# A Helical Minibinder on a Peptidase A2 Domain

The target is a Peptidase A2 domain-containing protein from *Chamaesiphon polymorphus*, and the binder is a 94-residue helical minibinder. Every structure and every outcome below is computed by a structure prediction model; no assay has measured any of them.

Target sequence: MTLPENERTVSWNPLYPVTLAKPLGTRIGLNGRQQNIYMVVDSGSEVSLIDRELGYLLGMTLLPEEIPRTGEGVGGEIQYVNRSLDLTIDGRAFKAPVAWLISDIAPAPLLLGREVVFDLFDIKFVQAEKRIEFEWRGEGDASETAA

Starting design: NRFLRRVNLEILEFVMEIQDLAEEPFASPGDAGALNDVIFDVRQAGKAARREAGQIIREEGGTPAAQRRVRQVKRDFQREARRILEDEIRRVRQ

The two are predicted to dock like this:
Amino acid sequence: MTLPENERTVSWNPLYPVTLAKPLGTRIGLNGRQQNIYMVVDSGSEVSLIDRELGYLLGMTLLPEEIPRTGEGVGGEIQYVNRSLDLTIDGRAFKAPVAWLISDIAPAPLLLGREVVFDLFDIKFVQAEKRIEFEWRGEGDASETAA
Amino acid sequence: NRFLRRVNLEILEFVMEIQDLAEEPFASPGDAGALNDVIFDVRQAGKAARREAGQIIREEGGTPAAQRRVRQVKRDFQREARRILEDEIRRVRQ
Repeated sequence: MTLPENERTVSWNPLYPVTLAKPLGTRIGLNGRQQNIYMVVDSGSEVSLIDRELGYLLGMTLLPEEIPRTGEGVGGEIQYVNRSLDLTIDGRAFKAPVAWLISDIAPAPLLLGREVVFDLFDIKFVQAEKRIEFEWRGEGDASETAA
Repeated sequence: NRFLRRVNLEILEFVMEIQDLAEEPFASPGDAGALNDVIFDVRQAGKAARREAGQIIREEGGTPAAQRRVRQVKRDFQREARRILEDEIRRVRQ
């Protein structure tokens, strides 16, 4: 028996709902909206990644003289710029860096990476039930009121 | 390329519309897998559509004929995305 050449393996993709917005206090004309979207929770990515179109929806623009950085991606080199976004996960709001892809070579996934996010949450992958649990740990690790 | 940018934005917006529509039919905890499957499949279809649209423009330029083909790619994706949602609703209800 031979397997089909185009066999699609049904895999659970660890998607989680995230609200993204430009940082508080930023003036934005028509593009200041929050965006609610599912992102892939990716412990293999150091920093969160958003594709070009999502950045446009959040009101990002590439500055005329801004020089994109080059990084490694699946299928070759990618170009990106660093941005800061307000993220909300399970009602917990915080600021995190994101890499905004400006490359048009291939559609990129929307990745929720380790920087900041994995410091603030314990993340449990419950693959048998096809779900992810986020547990907030930020306030337990930092006693801001002890000043 | 403003035309391709606009079409790609419309594709992404439709992905998010389907995600919003999928939350109510699969709201029960036992439906978490079905919700995940729909979101994943629609996202993959959107990525394939954006890839195809980009390839058409790279190979043929922004000619009126290429633009018509790219718009058809978007419409085909939208139809497929709706079918993915509808099929999964039927699967869970069986």

## The site and the two helices that meet it

The target's site combines three kinds of surface. A short helix offers R52, E53, L54, Y56 and L57. Strands supply L15, Q35, I37, Y38, L110 and K130, among others. Loops add W12 and N13 on one side, and I105, P107 and P109 on another. The surface is therefore largely greasy, with exposed strand backbone and a few charged residues around it.

The binder meets this site with two helices. In the starting design, helix 1 lays L9 and L12 against the target's short helix, with E13 against L57, M16 against I37 and Q19 against Y38. Helix 2 places N36 by W12, I39 between L15 and Y38, and F40 on N13. Farther along, R43 hydrogen-bonds to the backbone of Y38, while K47, R50 and R51 lie near P107. In each trial, edits are made to the best design so far, called the template, and the result is compared with it.

## Helix 2 beside W12 and K130

Trial 1 makes the edit N36A, and the result is a poorer predicted binder than the template. In the template, N36 rests against target W12 and its side chain hydrogen-bonds to the backbone of N13. Alanine has no dependable placement in the model, and both interactions go. The likely reason is simple: alanine is small and has no polar group with which to replace that bond. N36 stays.

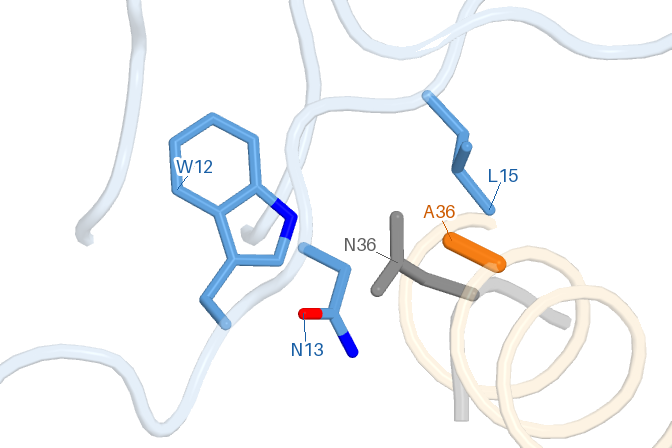
Close-up of N36A with the old side chain in gray, the new one in orange and target residues W12, N13 and L15 in blue. The close-ups each come from a single predicted structure, whose polar contacts are dashed; some don't hold up in repeat predictions, and the text doesn't count them.

Trial 2 makes the edit G33H, which ranks worse than the template. G33 sits on helix 2 and only grazes target K130. The histidine that replaces it is not placed with any confidence, so the model shows no new contact to pay for the added bulk. Size is a plausible cause, though an uncertain one. The template keeps G33.

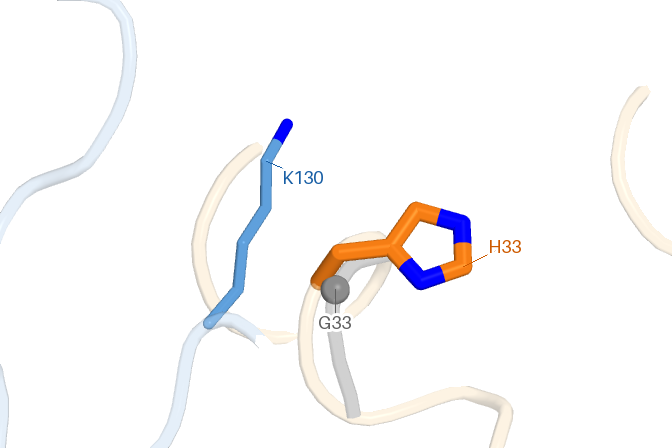
Close-up of G33H beside target residue K130.

## Helix 1 over the short helix and the Y38 strand

Trial 3 makes the edit L9I, and computed binding goes up. Residue 9 lies on helix 1, against E53, Y56 and L57 of the target, and isoleucine touches the same three residues as leucine did. Elsewhere, binder R43 comes to rest on target L110. The two side chains are isomers of equal greasiness, so the gain may come from a difference in shape, but the contacts do not settle it. L9I is carried forward.

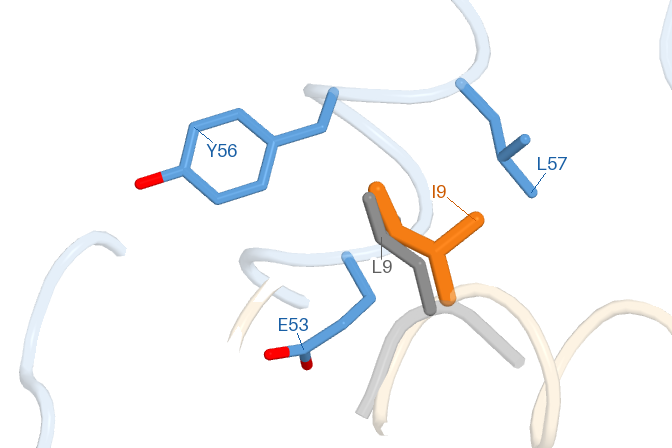
Close-up of L9I against target residues E53, Y56 and L57.

Trial 4 combines two edits, Q19K on helix 1 and K47Q on helix 2, and the pair ranks far worse than the template. Q19 had been hydrogen-bonded through its side chain to the backbone of target N36 and Y38, while lying against I37 and Y38. K19 retains only the contact with Y38. At the other position, Q47 looks better engaged than K47, which merely brushed the loop: it rests on P107 and hydrogen-bonds to the backbone of A108. The lost bonds at position 19 are the likelier source of the harm, but this trial cannot separate the two edits. Neither is kept.

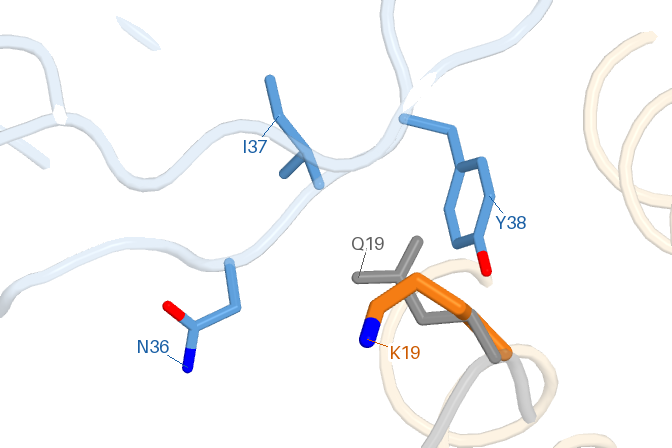
Close-up of Q19K near target residues N36, I37 and Y38.

Trial 5 makes the edit M16N, which is predicted to be harmful. M16 lies against target I37; N16 gives up that contact and hydrogen-bonds to Q35 instead. Swapping a greasy side chain for a polar one beside isoleucine probably costs more than the new bond returns. M16 remains in the template.

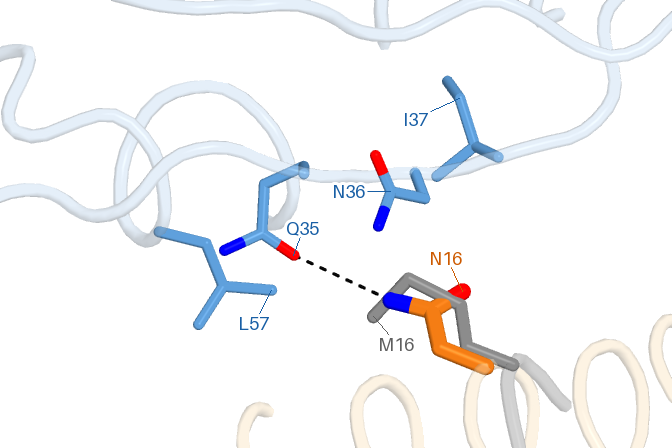
Close-up of M16N with target residues Q35, N36, I37 and L57.

Trial 6 returns to position 19 with Q19M alone, and computed binding falls a long way below the template. Methionine has no dependable pose here, and the hydrogen bonds to the backbone of N36 and Y38 disappear along with the contacts on I37 and Y38. Because methionine cannot replace those bonds, the result suggests that this position needs glutamine's polar side chain, not just its length. It also makes Q19K a stronger suspect in trial 4. Q19 is retained.

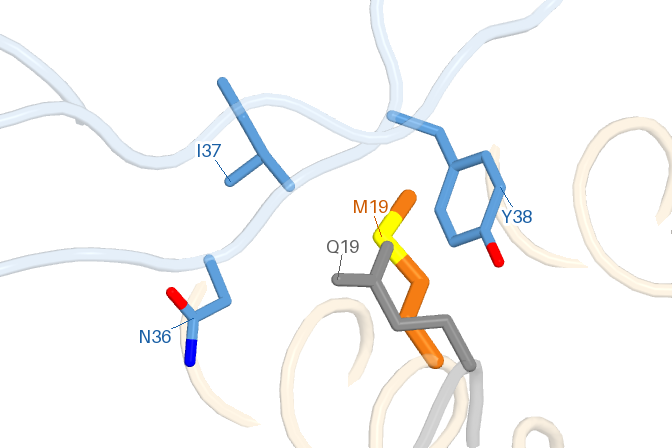
Close-up of Q19M near target residues N36, I37 and Y38.

Trial 7 pairs I9K on helix 1 with D37Q on helix 2, and together they are predicted to be strongly damaging. I9 had touched E53, Y56 and L57; K9 holds on to L57 alone. Meanwhile D37 gives up a salt bridge with target K130, and Q37 only skims V10 and S11. Putting a charged lysine where a greasy side chain sat is a reasonable explanation, but the lost salt bridge could contribute too, and the trial does not divide the blame. The template is unchanged.

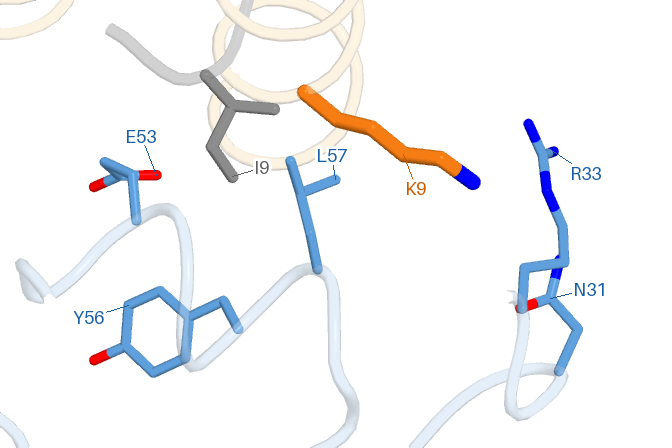
Close-up of I9K with target residues N31, R33, E53, Y56 and L57.

## Helix 2 facing N13, L15 and Y38

Trial 8 makes the edit F40W, and the new design is a better predicted binder than the template. F40 lies on target N13; W40 covers N13 and reaches L15 as well. The larger aromatic surface likely helps by adding that greasy contact. R43 loses its touch on L110 at the same time, so that contact, which had appeared with L9I, is evidently not essential to a good ranking. F40W joins L9I in the template.

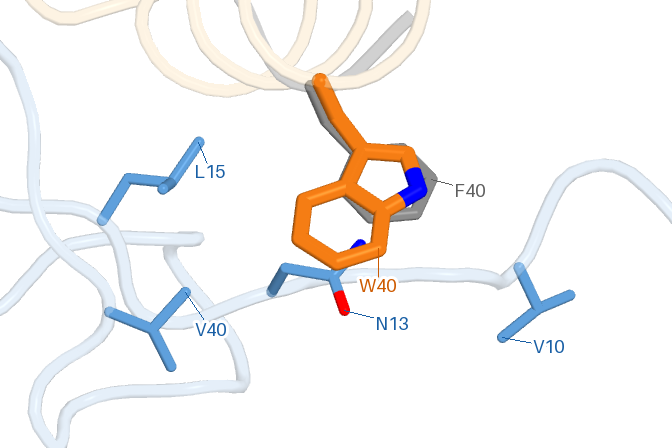
Close-up of F40W with target residues V10, N13, L15 and V40.

Trial 9 makes the edit I39L, which leaves computed binding about level with the template. Both side chains rest on target L15 and Y38, and Q19 picks up a contact with I37. Leucine and isoleucine are the same size and equally greasy, which fits the lack of change. I39 stays.

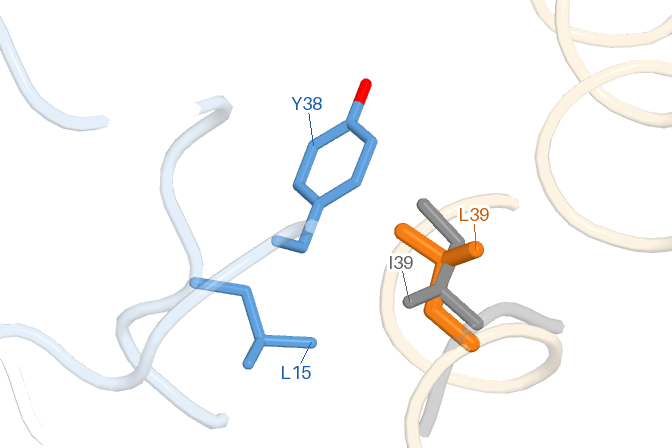
Close-up of I39L between target residues L15 and Y38.

## Around L57 and the loop at P107

Trial 10 makes the edit E13Q, and it ranks worse than the template. Residue 13 lies on helix 1 against target L57, and the glutamine keeps that contact. The edit removes a negative charge while barely changing size, yet nothing in the modelled contacts shows why this should matter. The template keeps E13.

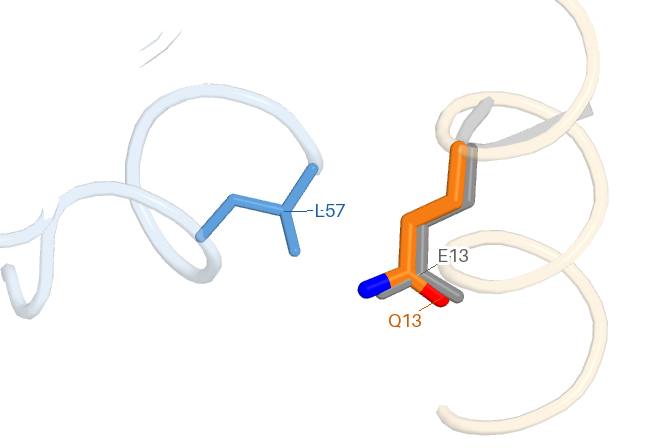
Close-up of E13Q against target residue L57.

Trial 11 joins L35I and R51L, both on helix 2, and the double edit is predicted to be damaging. Position 35 hardly meets Y38 before or after. R51 had only brushed A106 and P107, whereas L51 settles against both. On contacts alone the design should not suffer, so the drop is unexplained, and neither edit can be singled out. Both are dropped.

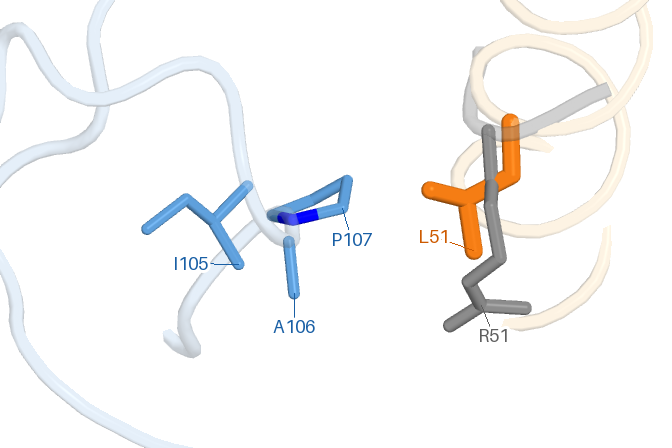
Close-up of R51L with target residues I105, A106 and P107.

## Helix 2 from S11 to L110

Trial 12 makes the edit D37G, and it is predicted to be advantageous. In this template D37 no longer forms a firm salt bridge; it just grazes target S11 and K130, and glycine makes no steady contact at all. Little seems to be lost with the aspartate, but the contacts do not show where the gain comes from. It is a surprising one, since glycine usually loosens a helix. D37G is carried forward.

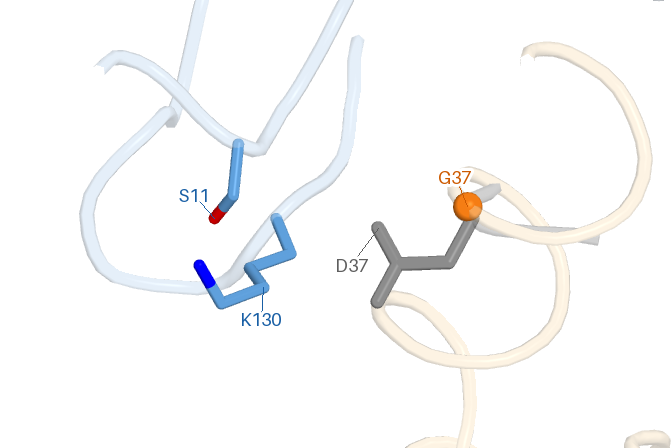
Close-up of D37G near target residues S11 and K130.

Trial 13 makes the edit R50H, and the outcome is about equal to the template. R50 forms salt bridges with target D51 and E53 and also lies against E53; H50 keeps only the contact with E53. These charge pairs therefore appear to add little to the prediction. R50 is retained.

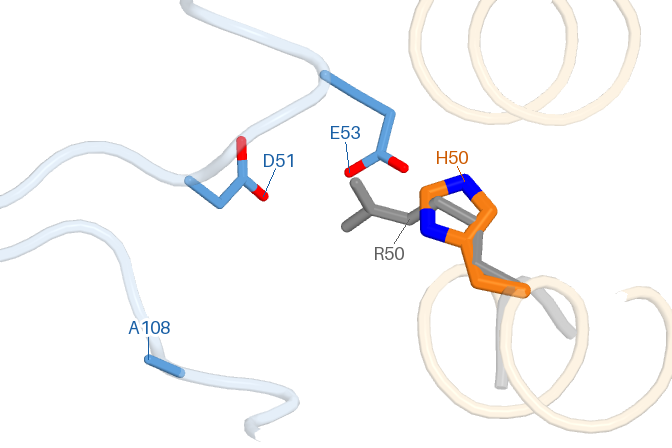
Close-up of R50H with target residues D51, E53 and A108.

Trial 14 makes two edits on helix 2, R43Q and K47F, and the double edit ranks better than the template. Q43 preserves the side-chain hydrogen bond to the backbone of Y38. K47 had rested on P107 and hydrogen-bonded to the backbone of A108; F47 leaves these and lies against I105, P109 and L110. A greasy aromatic ring suits such neighbors, which may account for the improvement, though R43Q could share in it. Both edits enter the template.

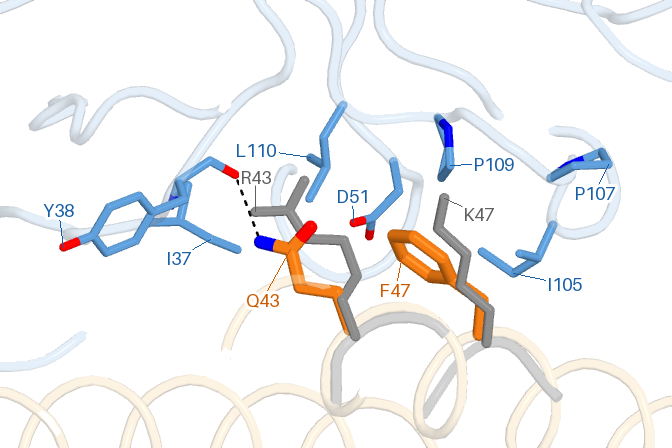
Close-up of K47F and R43Q with target residues I37, Y38, D51, I105, P107, P109 and L110.

## L57 and I105

Trial 15 makes the edit E13M, which is predicted to be harmless. M13 rests on target L57 just as E13 does. Here the negative charge disappears without a penalty, so its loss alone is not a sufficient account of the E13Q result. E13 stays in the template.

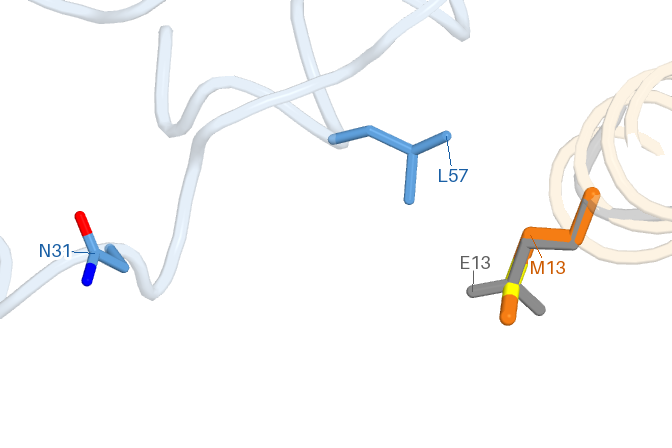
Close-up of E13M with target residues N31 and L57.

Trial 16 makes the edit E13W at the same position, and computed binding again stays about where the template has it. The contact is still with L57, so the much larger ring gains no new partner, which may be why its size brings no benefit. E13 is kept.

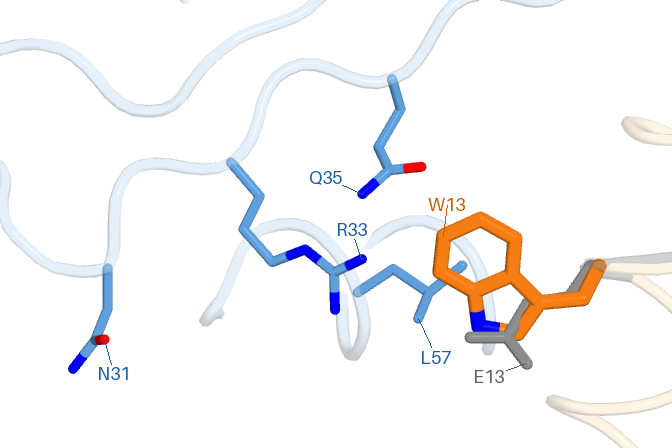
Close-up of E13W with target residues N31, R33, Q35 and L57.

Trial 17 makes the edit R51Q, which is tolerated, ranking about level with the template. R51 lies on target I105, while Q51 has no steady contact. Elsewhere M16 meets Q35 and E23 hydrogen-bonds to Y38, which may offset the loss. R51 remains.

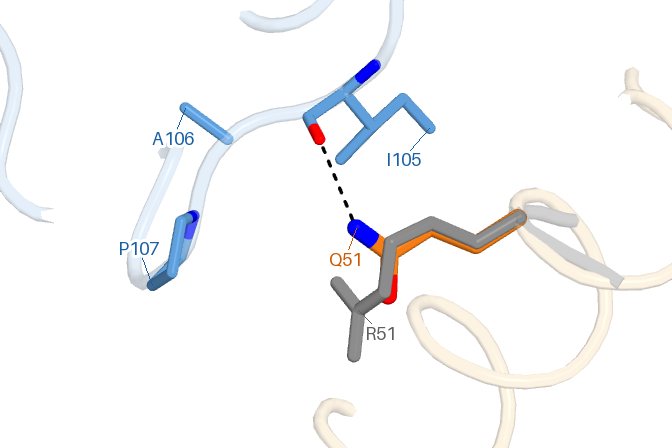
Close-up of R51Q with target residues I105, A106 and P107.

## The final interface

The best design is the template from trial 14, carrying L9I, F40W, D37G, R43Q and K47F. It ranks far better than the starting design, and its interface is modelled with confidence, although real binding remains unknown.

Final design: NRFLRRVNIEILEFVMEIQDLAEEPFASPGDAGALNGVIWDVQQAGFAARREAGQIIREEGGTPAAQRRVRQVKRDFQREARRILEDEIRRVRQ

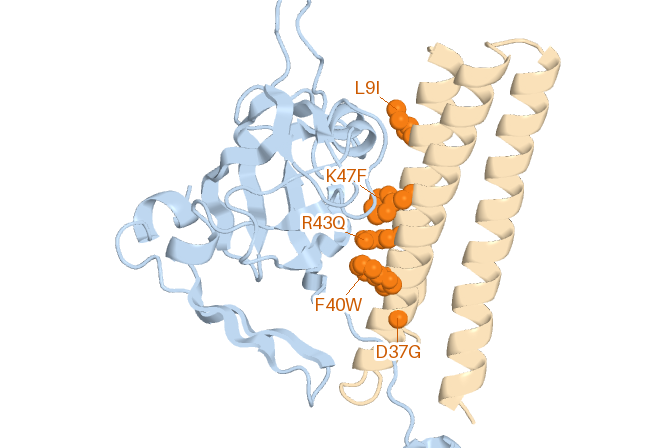
The whole final complex, with the target in pale blue, the binder in pale orange and the side chains that differ from the start as orange spheres.

## What this target wants from a binder

The predictions favor a greasy first helix over the target's E53–L57 helix. Isoleucine does best at position 9, while lysine there belongs to a far worse pair. L12 lies on E53, L54 and L57 but was never varied. Beside I37, methionine at position 16 is preferred to asparagine.

Where strand and loop backbone is exposed, the predictions favor side chains that can hydrogen-bond to it. Q19 is the clearest case: methionine alone is strongly harmful, and lysine fares no better in its pair. N36, which also rests on W12, should not be cut to alanine. At position 43 glutamine preserves the bond to Y38's backbone, though its own effect is not isolated.

On helix 2, a broad aromatic at position 40 is favored over N13 and L15, and either isoleucine or leucine serves at 39. Phenylalanine at 47 looks well matched to I105, P109 and L110, with the caution that it was tested only alongside R43Q.

Charge at the rim seems to matter less. R50 can lose its salt bridges and R51 its contact at no clear cost, although leucine at 51 appeared in a worse pair. At 37, glycine is favored over aspartate for reasons the contacts leave open. Position 13 accepts methionine or tryptophan, but glutamine ranked worse in an earlier template. Bulk at position 33, near K130, is best avoided.